The target is the molybdopterin synthase sulfur carrier subunit from Eubacteriales: MAMVRYHGRLAELTGCREESLEGTNVTRVLDQIKKRHGSEAARLAKRSHIIVDKRSAGAEKGFRTPVGTDSMVEFIPVCGGG

The starting binder is an antibody Fv, with heavy-chain and light-chain variable domains: VH: QVQLVQSGAEVKKPGSSVKVSCKASGGSISKFNLSWVRQAPGQGLEWMGWIKPAPGTTNYAQKFQGRVIITADESSNTAYMELNSLKSEDTAVYYCAKLGPFGISGSDDDSIEESFIWGQGTMVTVSS VL: DIVLTQTPLSLPVSLGDQASISCRSSQSLLDSDGNNYLHWYLQKPGQSPKLLIYKASNRASGVPDRFSGSGSGTDFTLKISRVEAEDLGVYFCSQHYSFPPYTFGAGTKLELK

The predicted pose of the binder on its target:
């Protein structure tokens, strides 16, 4: 189980700031978000800046970036200007 | 605009259960998290839990875990809160509420009146 | 759980006075998106709460400009520049930063002297 942290509007959509989810990579974590919180939350999470263990997933393997059992995966929605 | 209308007042004996309904109109309950919040006479507000009707996920405050059951029926556009093993301390007004923006693309652009909506409240009195 | 501490618990005023209500949070409510997830409600007798201020400083629709919210992080203030009779009631702050649970201040009763 990895720790997932939601920021901004995504935390409002999921109804929680943090939770433990299964997933061996970012794609699998996003699948769990969809299963637990529905398509809207999953779409926003997918469009977010995604950080795995303090490193941007975009600078790694993107959605295939590995996620371990002690990993922290953060979702930070882009353009949260408000 | 979404409105939340709750069932009428109830008088209950200790040890019994109550089930309060919250019917939405002007929008689907499947588009947002629906919270239940209670307020004892002369007291503050206490969040009990929420339901995300699609996909049916619930979250309960630790204080109510094991006593509260929150459900939703999308076909009747109605949510329910059931509180079991009632005690006199459960005497309160129970509110259903939308407490923030959820749902489809563009819900951030909805008017704030559509983002924070409270039912009228249901008085539940627990007395012997 | 985040604890919200409101002061004062009772605020007697005369009509036309300025009123100021404080809400202090046990931890920062400032999100990485730059918003403070602190909201203010007014509850009039026999009514459900009504949103006044969201995200610390934004007035809800239809809320007069005599109401203003300010603060960031852990310390927040609601001000009423000139109290009117319709402003009387109980004011609650609430946090939507660290949840579940959503938590509320104990309330401040704005009442006539």
């Amino acid at each position: 189980m990895a720790m997932v942290r939601y920021h901004g509007r995504l935390a409002e959509l999921t109804g929680c700031r943090e939770e433990s989810l299964e997933g061996t990579n970012v794609t699998r974590v996003l699948d769990q978000i969809k299963k637990r919180h529905g398509s809207e939350a999953a779409r926003l999470a997918k469009r977010s800046h995604i950080i795995v263990d303090k490193r941007s997933a975009g600078a790694e393997k993107g959605f295939r970036t590995p996620v371990g059992t002690d990993s922290m995966v953060e979702f930070i929605p882009v353009c949260g200007g408000g | 605009q979404v409105q939340l209308v709750q069932s009428g007042a109830e008088v209950k004996k200790p040890g019994s259960s109550v089930k309060v309904s919250c019917k939405a109109s002007g929008g689907s309950i499947s588009k947002f998290n629906l919270s239940w919040v209670r307020q004892a006479p002369g007291q503050g507000l206490e969040w009990m839990g929420w339901i995300k009707p699609a996909p049916g996920t619930t979250n309960y405050a630790q204080k109510f875990q094991g006593r509260v059951i929150i459900t939703a029926d999308e076909s009747s556009n109605t949510a329910y809160m059931e509180l079991n093993s009632l005690k006199s301390e459960d005497t309160a007004v129970y509110y259903c509420a939308k407490l923030g923006p959820f749902g489809i693309s563009g819900s951030d652009d909805d008017s704030i009146e559509e983002s924070f909506i409270w039912g009228q409240g249901t008085m539940v009195t627990v007395s012997s | 759980d985040i604890v919200l501490t409101q002061t004062p618990l009772s605020l007697p005023v005369s009509l036309g006075d300025q009123a100021s209500i404080s809400c202090r949070s046990s931890q920062s409510l400032l999100d990485s998106d730059g918003n403070n997830y602190l909201h203010w409600y007014l509850q009039k007798p026999g009514q459900s709460p009504k949103l006044l201020i969201y995200k610390a400083s934004n007035r809800a629709s239809g809320v007069p400009d005599r109401f203003s919210g300010s603060g960031s992080g852990t310390d927040f203030t609601l001000k009423i520049s000139r109290v009117e009779a319709e402003d009387l009631g109980v004011y609650f702050c609430s946090q939507h930063y660290s949840f579940p649970p959503y938590t509320f201040g104990a309330g401040t009763k704005l009442e006539l002297k």

The site centers on the target's stretch from Arg5 to Glu19, which runs from a strand through a short helix and a loop into another strand. Nearby lie target residues Lys35 to Gly38, at the end of a second helix, and Ile76. Numbering is sequential along each chain.

All structures and effects here come from comparing computed complexes, and none was measured. Each candidate is judged against the baseline, the best design so far. The first baseline is the starting antibody, which has no reliable placement on the target.

## Candidate 1: heavy-chain 55, 99 and 115

Heavy-chain P55A, L99F and S115N together underperform in silico. They remove a rigid proline from CDR-H2 and enlarge two side chains in CDR-H3. Neither design docks convincingly, so contacts cannot explain the difference, and the baseline stays.

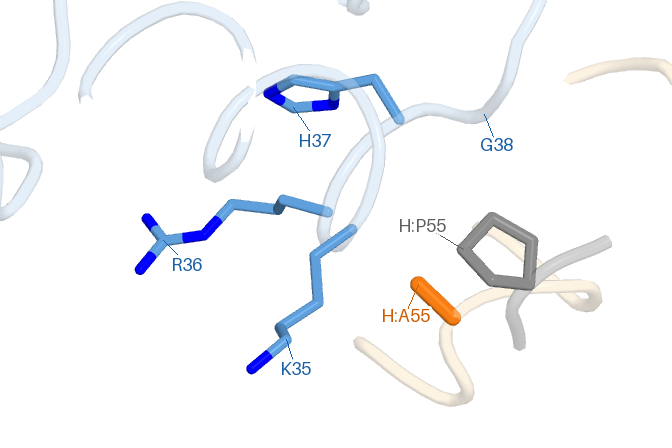
Heavy-chain P55A near target Lys35 to Gly38, with the old side chain gray, the new one orange and target residues blue. Throughout, dashed lines are the polar contacts of just the one model drawn; the discussion ignores those that don't recur across predictions.

## Candidate 2: heavy-chain 103, 104 and 114

With heavy-chain G103Q, I104Q and E114S, all in CDR-H3, the antibody is expected to be a stronger binder. It now takes up a defined position, with Gln104 resting against target Arg9 and Gln103 grazing it. Ser114 makes no lasting contact. Polar glutamine plausibly suits an arginine neighbor better than isoleucine does, but the credit cannot be divided. All three mutations carry forward.

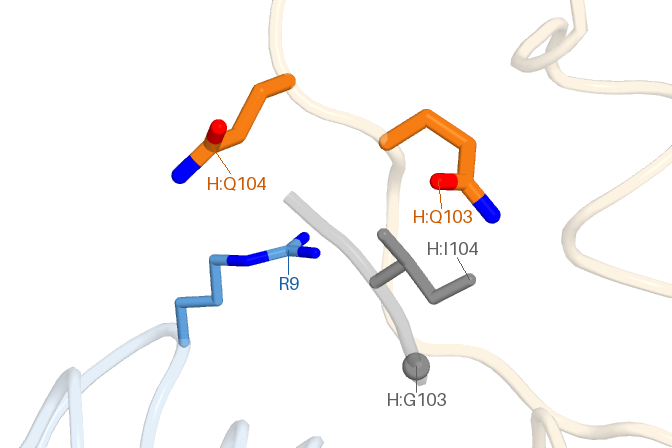
Heavy-chain I104Q and G103Q beside target Arg9, with the old binder overlaid on the new pose.

## Candidate 3: heavy-chain 33, light-chain 37 and 99

Combining heavy-chain N33Q with light-chain Y37D and F99N underperforms badly in silico. In the baseline, Asn33 in CDR-H1 only skims the target, Tyr37 in CDR-L1 lies against target Gly8 and Glu12, and Phe99 in CDR-L3 covers target Ala11, Gly15 and Cys16. The candidate has no dependable pose and is dropped. Aspartate may repel Glu12, and asparagine offers little of phenylalanine's nonpolar surface.

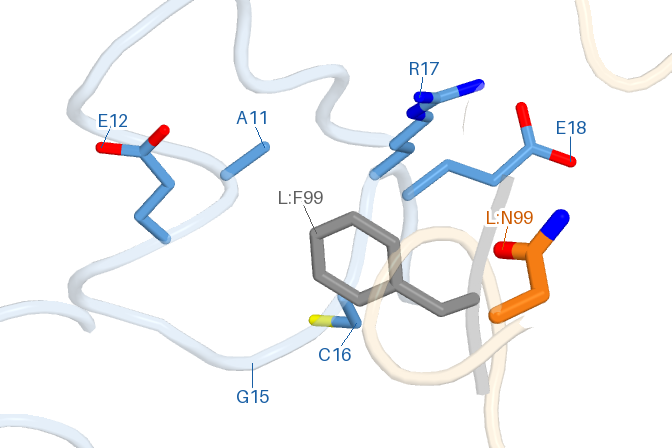
Light-chain F99N with target Ala11, Gly15, Cys16 and Arg17.

## Candidate 4: light-chain 37

Light-chain Y37R outperforms the baseline in silico by a wide margin. Arginine keeps the tyrosine's packing against target Gly8 and Glu12 and adds a salt bridge to Glu12, which appears to outweigh having the positive target Arg17 close by. Elsewhere, heavy-chain Gln103 gains a hydrogen bond to the backbone of target Leu13, while the backbone of heavy-chain Phe102 loses one to target Arg9. Y37R joins the baseline.

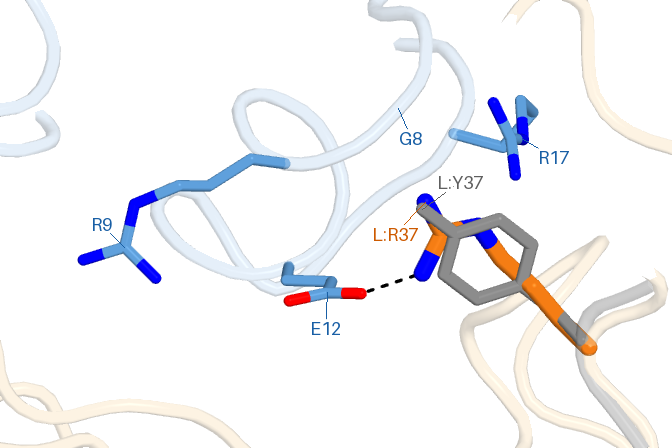
Light-chain Y37R among target Gly8, Arg9, Glu12 and Arg17.

## Candidate 5: heavy-chain 105, light-chain 31 and 99

A much weaker binder is expected from heavy-chain S105R with light-chain D31Q and F99E. Beforehand, the Ser105 backbone hydrogen-bonds to target Glu40, while Asp31 bonds to the backbone of target Gly8 and forms a salt bridge with target Arg17. Afterward, the antibody cannot be placed with confidence. Neutralizing Asp31 and putting a charge on the patch under Phe99 are both plausible causes. None of the mutations is kept.

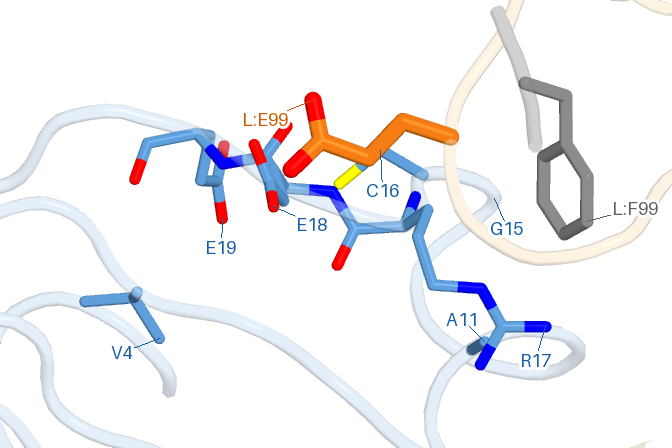
Light-chain F99E overlaid on the earlier pose, near target Ala11 and Gly15 to Glu19.

## Candidate 6: light-chain 32

Light-chain S32G underperforms in silico. This CDR-L1 serine packs against target His7 and hydrogen-bonds to it, whereas glycine, lacking a side chain, hardly reaches it. Heavy-chain Phe102 gains contacts with target Arg9 and Glu12, and heavy-chain Gln103 loses its bond to target Leu13. The gains apparently fail to cover the losses, so serine stays.

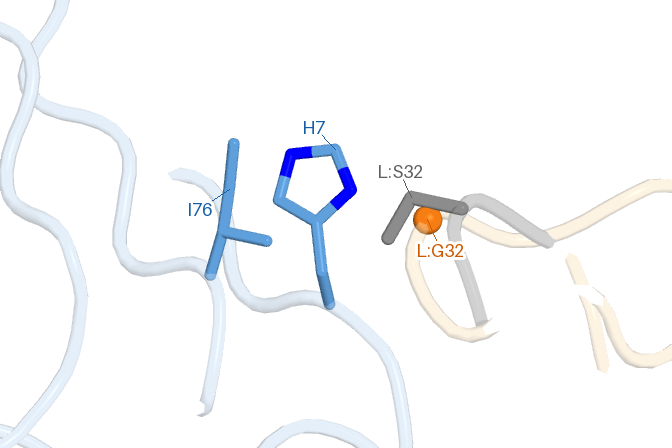
Light-chain S32G beside target His7 and Ile76.

## Candidate 7: light-chain 37

With light-chain R37S, the antibody is expected to be a far weaker binder, and its docking becomes uncertain. Serine is neutral and probably too short to replace arginine's packing on target Gly8 and Glu12, and it cannot form the salt bridge. The baseline keeps Arg37.

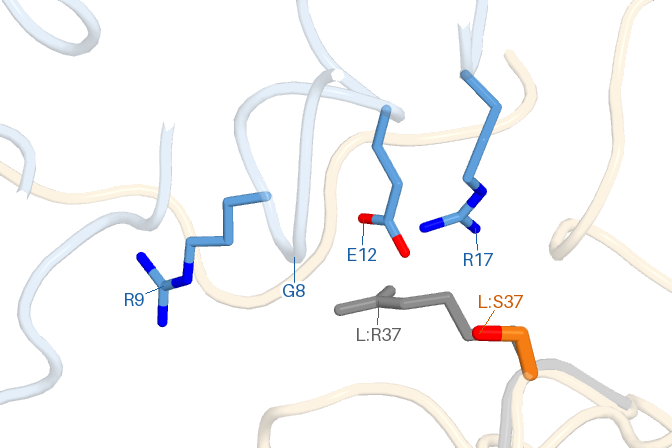
Light-chain R37S with target Gly8, Arg9, Glu12 and Arg17.

## Candidate 8: heavy-chain 52 and 103

The heavy-chain pair K52R and Q103T underperforms in silico and is set aside. In CDR-H2, arginine preserves lysine's hydrogen bond to the backbone of target Leu13, but its packing moves from target His37 to Thr14 and Gly15. The shorter Thr103 gives up glutamine's bond and packing with Leu13 and merely brushes target Glu40. Light-chain Arg37 also loses its packing on target Glu12. Either mutation could be responsible.

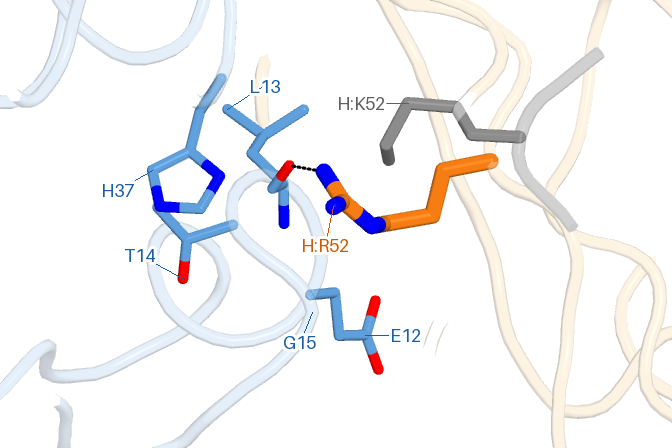
Heavy-chain K52R near target Leu13, Thr14, Gly15 and His37, with the old binder overlaid on the new pose.

## Candidate 9: light-chain 33, 99 and 100

Light-chain D33H, F99Q and P100V are expected to make a much weaker binder. Asp33 has only glancing contact with target Gly8 and Arg9, but Phe99 and Pro100 both sit against target Cys16, and Phe99 pairs backbone to backbone with target Arg17. No clear pose survives, perhaps because the two rings shape CDR-L3 for that pairing. The baseline is unchanged.

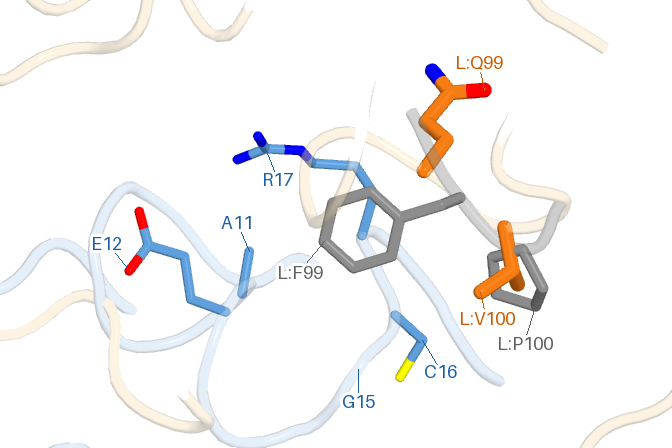
Light-chain F99Q and P100V overlaid on the earlier pose, near target Ala11, Cys16 and Arg17.

## Candidate 10: heavy-chain 50, light-chain 32 and 97

Heavy-chain W50R with light-chain S32D and Y97M underperforms severely in silico and is discarded. All three original side chains make hydrogen bonds: Trp50 to the backbone of target Gly15, Ser32 to target His7, and Tyr97 to target Arg5. Trp50 also packs against Gly15, and Tyr97 against target Arg17. Disturbing so much at once may be why the candidate finds no settled position.

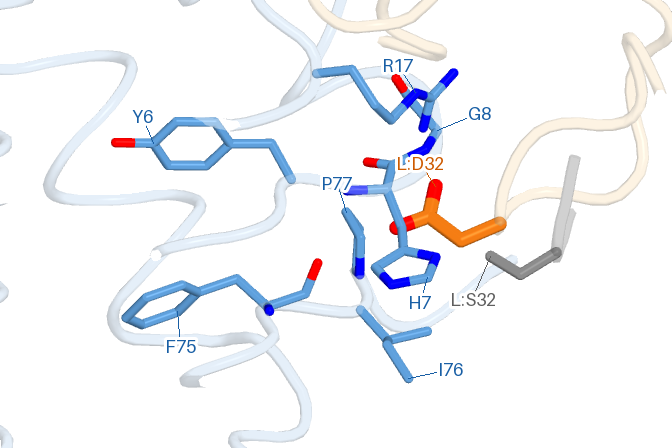
Light-chain S32D overlaid on the earlier pose, near target His7, Gly8, Arg17 and Ile76.

## Candidate 11: light-chain 99 and 100

Light-chain F99S and P100L give what is expected to be a far weaker binder. The fit of CDR-L3 over target Ala11, Gly15 and Cys16 gives way to an unreliable pose, and both mutations are dropped. Every polar replacement for Phe99 has fared poorly, suggesting a need for a nonpolar face there, although each came with other mutations.

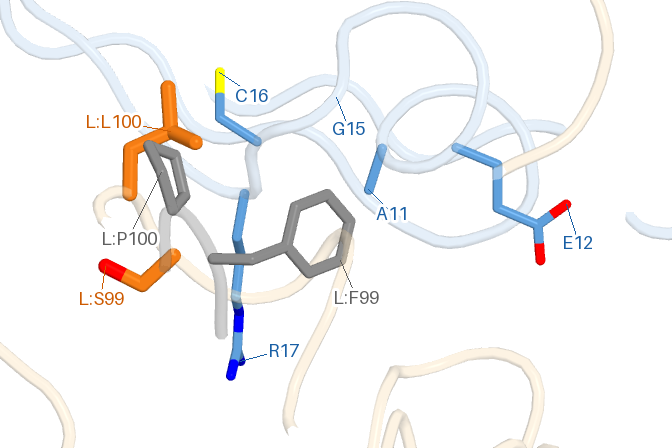
Light-chain F99S and P100L with target Ala11, Gly15, Cys16 and Arg17.

## Candidate 12: heavy-chain 101

In silico, heavy-chain P101K underperforms the baseline. The CDR-H3 proline nestles against target Arg9 and Glu12, while lysine loses that packing and brings a positive charge near Arg9. Heavy-chain Phe102 picks up packing on target Leu13, but heavy-chain Gln103 loses its bond there and light-chain Arg37 its packing on Glu12. Repulsion and a looser loop may both contribute. Proline remains.

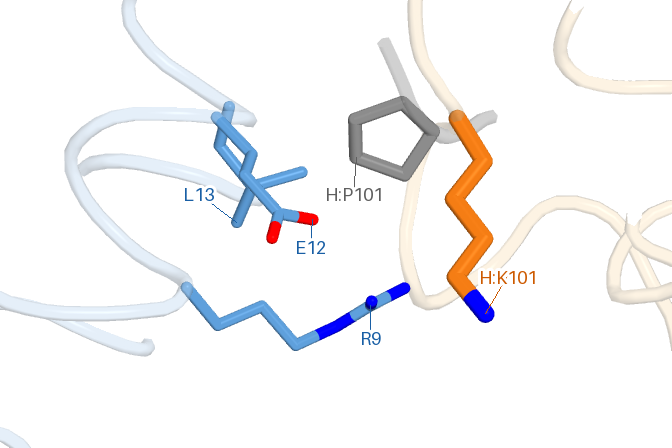
Heavy-chain P101K beside target Arg9, Glu12 and Leu13.

## Candidate 13: heavy-chain 59 and 99

Heavy-chain N59W and L99F together outperform the baseline in silico. Asn59 in CDR-H2 has no consistent contact, whereas the larger tryptophan reaches target Cys16 and Glu19. Position 99 makes no steady contact with either side chain. Heavy-chain Lys52 adds packing on target Thr14, and heavy-chain Phe102 adds packing and a backbone hydrogen bond with target Glu12, although Gln103 loses its bond to target Leu13.

Tryptophan's added surface is the most visible explanation, but Phe99 could help indirectly. Both mutations enter the baseline.

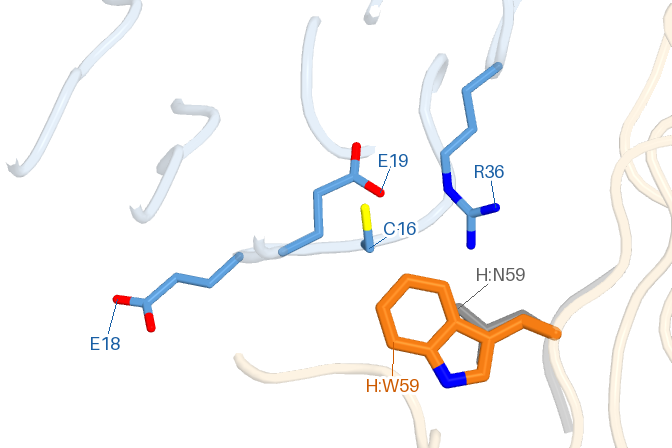
Heavy-chain N59W with target Cys16, Glu18, Glu19 and Arg36.

## Candidate 14: heavy-chain 58

Heavy-chain T58G is expected to yield a much weaker binder and is not kept. Threonine only grazes target Arg36. With glycine that touch disappears, as does the packing of heavy-chain Lys52 on target Thr14. These small losses do not explain so large an effect, though glycine may make CDR-H2 too flexible.

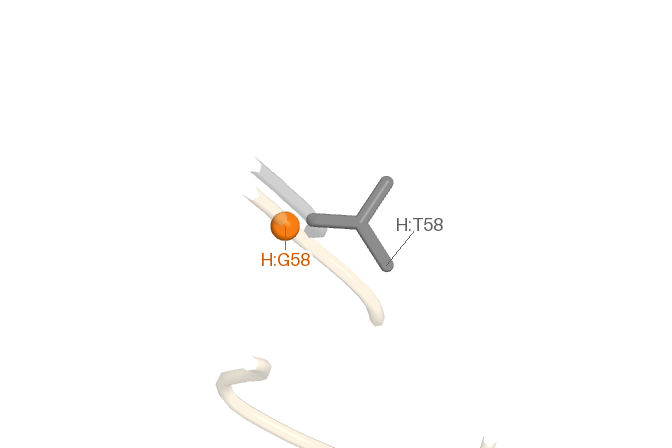
Heavy-chain T58G, with no target residue close enough to draw.

## Candidate 15: heavy-chain 55 and 101

The candidate carrying heavy-chain P55R and P101S greatly underperforms in silico. Pro55 fits against target Arg36 and His37, while arginine only skirts Lys34 to Gly38, a positive stretch unlikely to welcome it. Ser101 trades proline's packing on target Glu12 and Leu13 for a faint touch on Glu12. Heavy-chain Phe102 also loses its hold on Glu12, and heavy-chain Gln104 its packing on target Arg9. Both prolines stay.

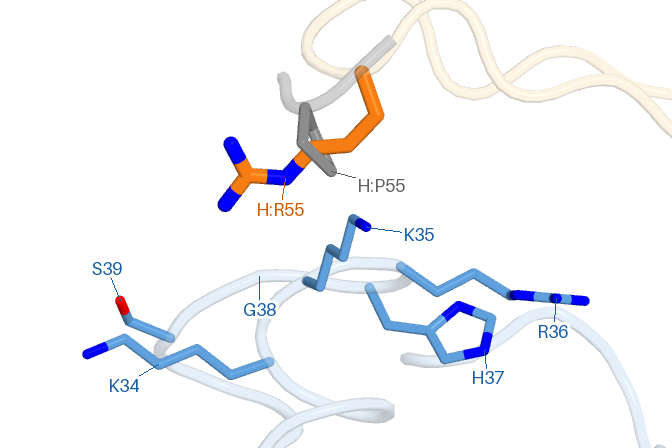
Heavy-chain P55R along target Lys34 to Ser39.

## Candidate 16: light-chain 37

Light-chain R37Y restores the starting residue and underperforms sharply in silico. The salt bridge to target Glu12 vanishes, and tyrosine makes only marginal contact with target Gly8, Arg9 and Glu12. This mirrors candidate 4 and suggests that the charge pair still matters after the intervening heavy-chain mutations. Arginine is retained.

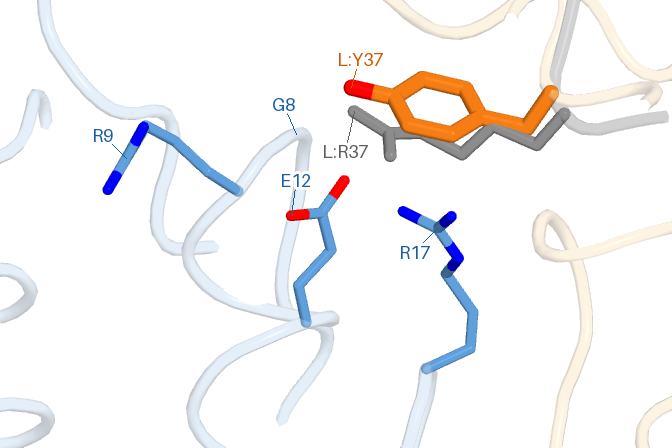
Light-chain R37Y among target Gly8, Arg9, Glu12 and Arg17.

## Candidate 17: heavy-chain 57, light-chain 100

With heavy-chain T57I and light-chain P100I, a far weaker binder is expected. Thr57 packs against target Arg36 and hydrogen-bonds to its backbone, while isoleucine, which has no hydroxyl, scarcely meets it. Ile100 likewise loosens proline's contact with target Cys16. Light-chain Phe99 gains packing on target Glu12, but heavy-chain Lys52 loses its bond to target Leu13 and its packing on Thr14, and heavy-chain Trp59 no longer rests on Cys16. CDR-H2 seems to be unseated, and neither mutation is kept.

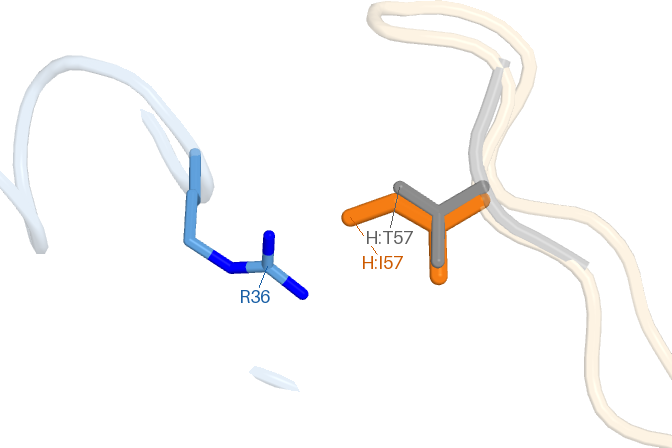
Heavy-chain T57I beside target Arg36, with the old binder overlaid on the new pose.

## What this target wants

The best design is candidate 13, which is expected to be a much stronger binder than the start and has a confidently predicted interface. It carries heavy-chain N59W, L99F, G103Q, I104Q and E114S, plus light-chain Y37R.

Its sequence is: VH: QVQLVQSGAEVKKPGSSVKVSCKASGGSISKFNLSWVRQAPGQGLEWMGWIKPAPGTTWYAQKFQGRVIITADESSNTAYMELNSLKSEDTAVYYCAKFGPFQQSGSDDDSIESSFIWGQGTMVTVSS VL: DIVLTQTPLSLPVSLGDQASISCRSSQSLLDSDGNNRLHWYLQKPGQSPKLLIYKASNRASGVPDRFSGSGSGTDFTLKISRVEAEDLGVYFCSQHYSFPPYTFGAGTKLELK

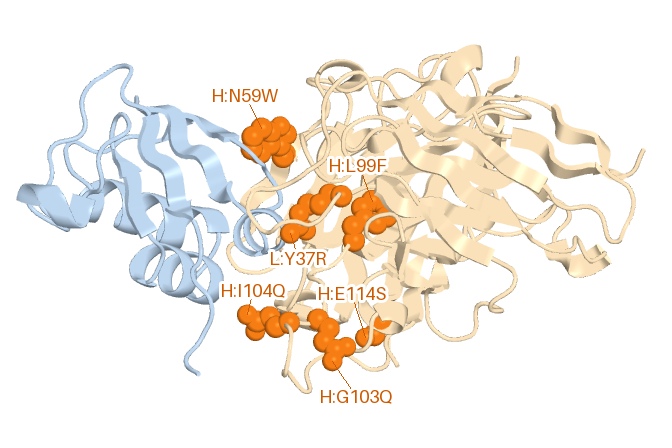
The final complex, with the target pale blue, the binder pale orange and the side chains that differ from the start as orange spheres.

The predictions most clearly favor a long, positive side chain at light-chain 37, where arginine pairs with target Glu12. Around it, they favor polar light-chain partners: Asp31 for target Arg17, Ser32 for target His7 and Tyr97 for target Arg5.

Over the target's Gly15 and Cys16, the predictions favor rings, supplied by light-chain Phe99 and Pro100 and heavy-chain Trp50 and Trp59. Along the target helices, heavy-chain Lys52 and Thr57 donate hydrogen bonds to the backbone, Pro55 and Pro101 provide compact packing, and Phe102 and Gln104 meet target Glu12 and Arg9. Many of these preferences rest on grouped mutations or modelled contacts alone, so they are less certain.

The same predictions argue against new positive charges facing target Arg9 or Lys34 to Arg36, polar replacements for light-chain Phe99, loss of the interface prolines, and glycine at light-chain 32 or heavy-chain 58.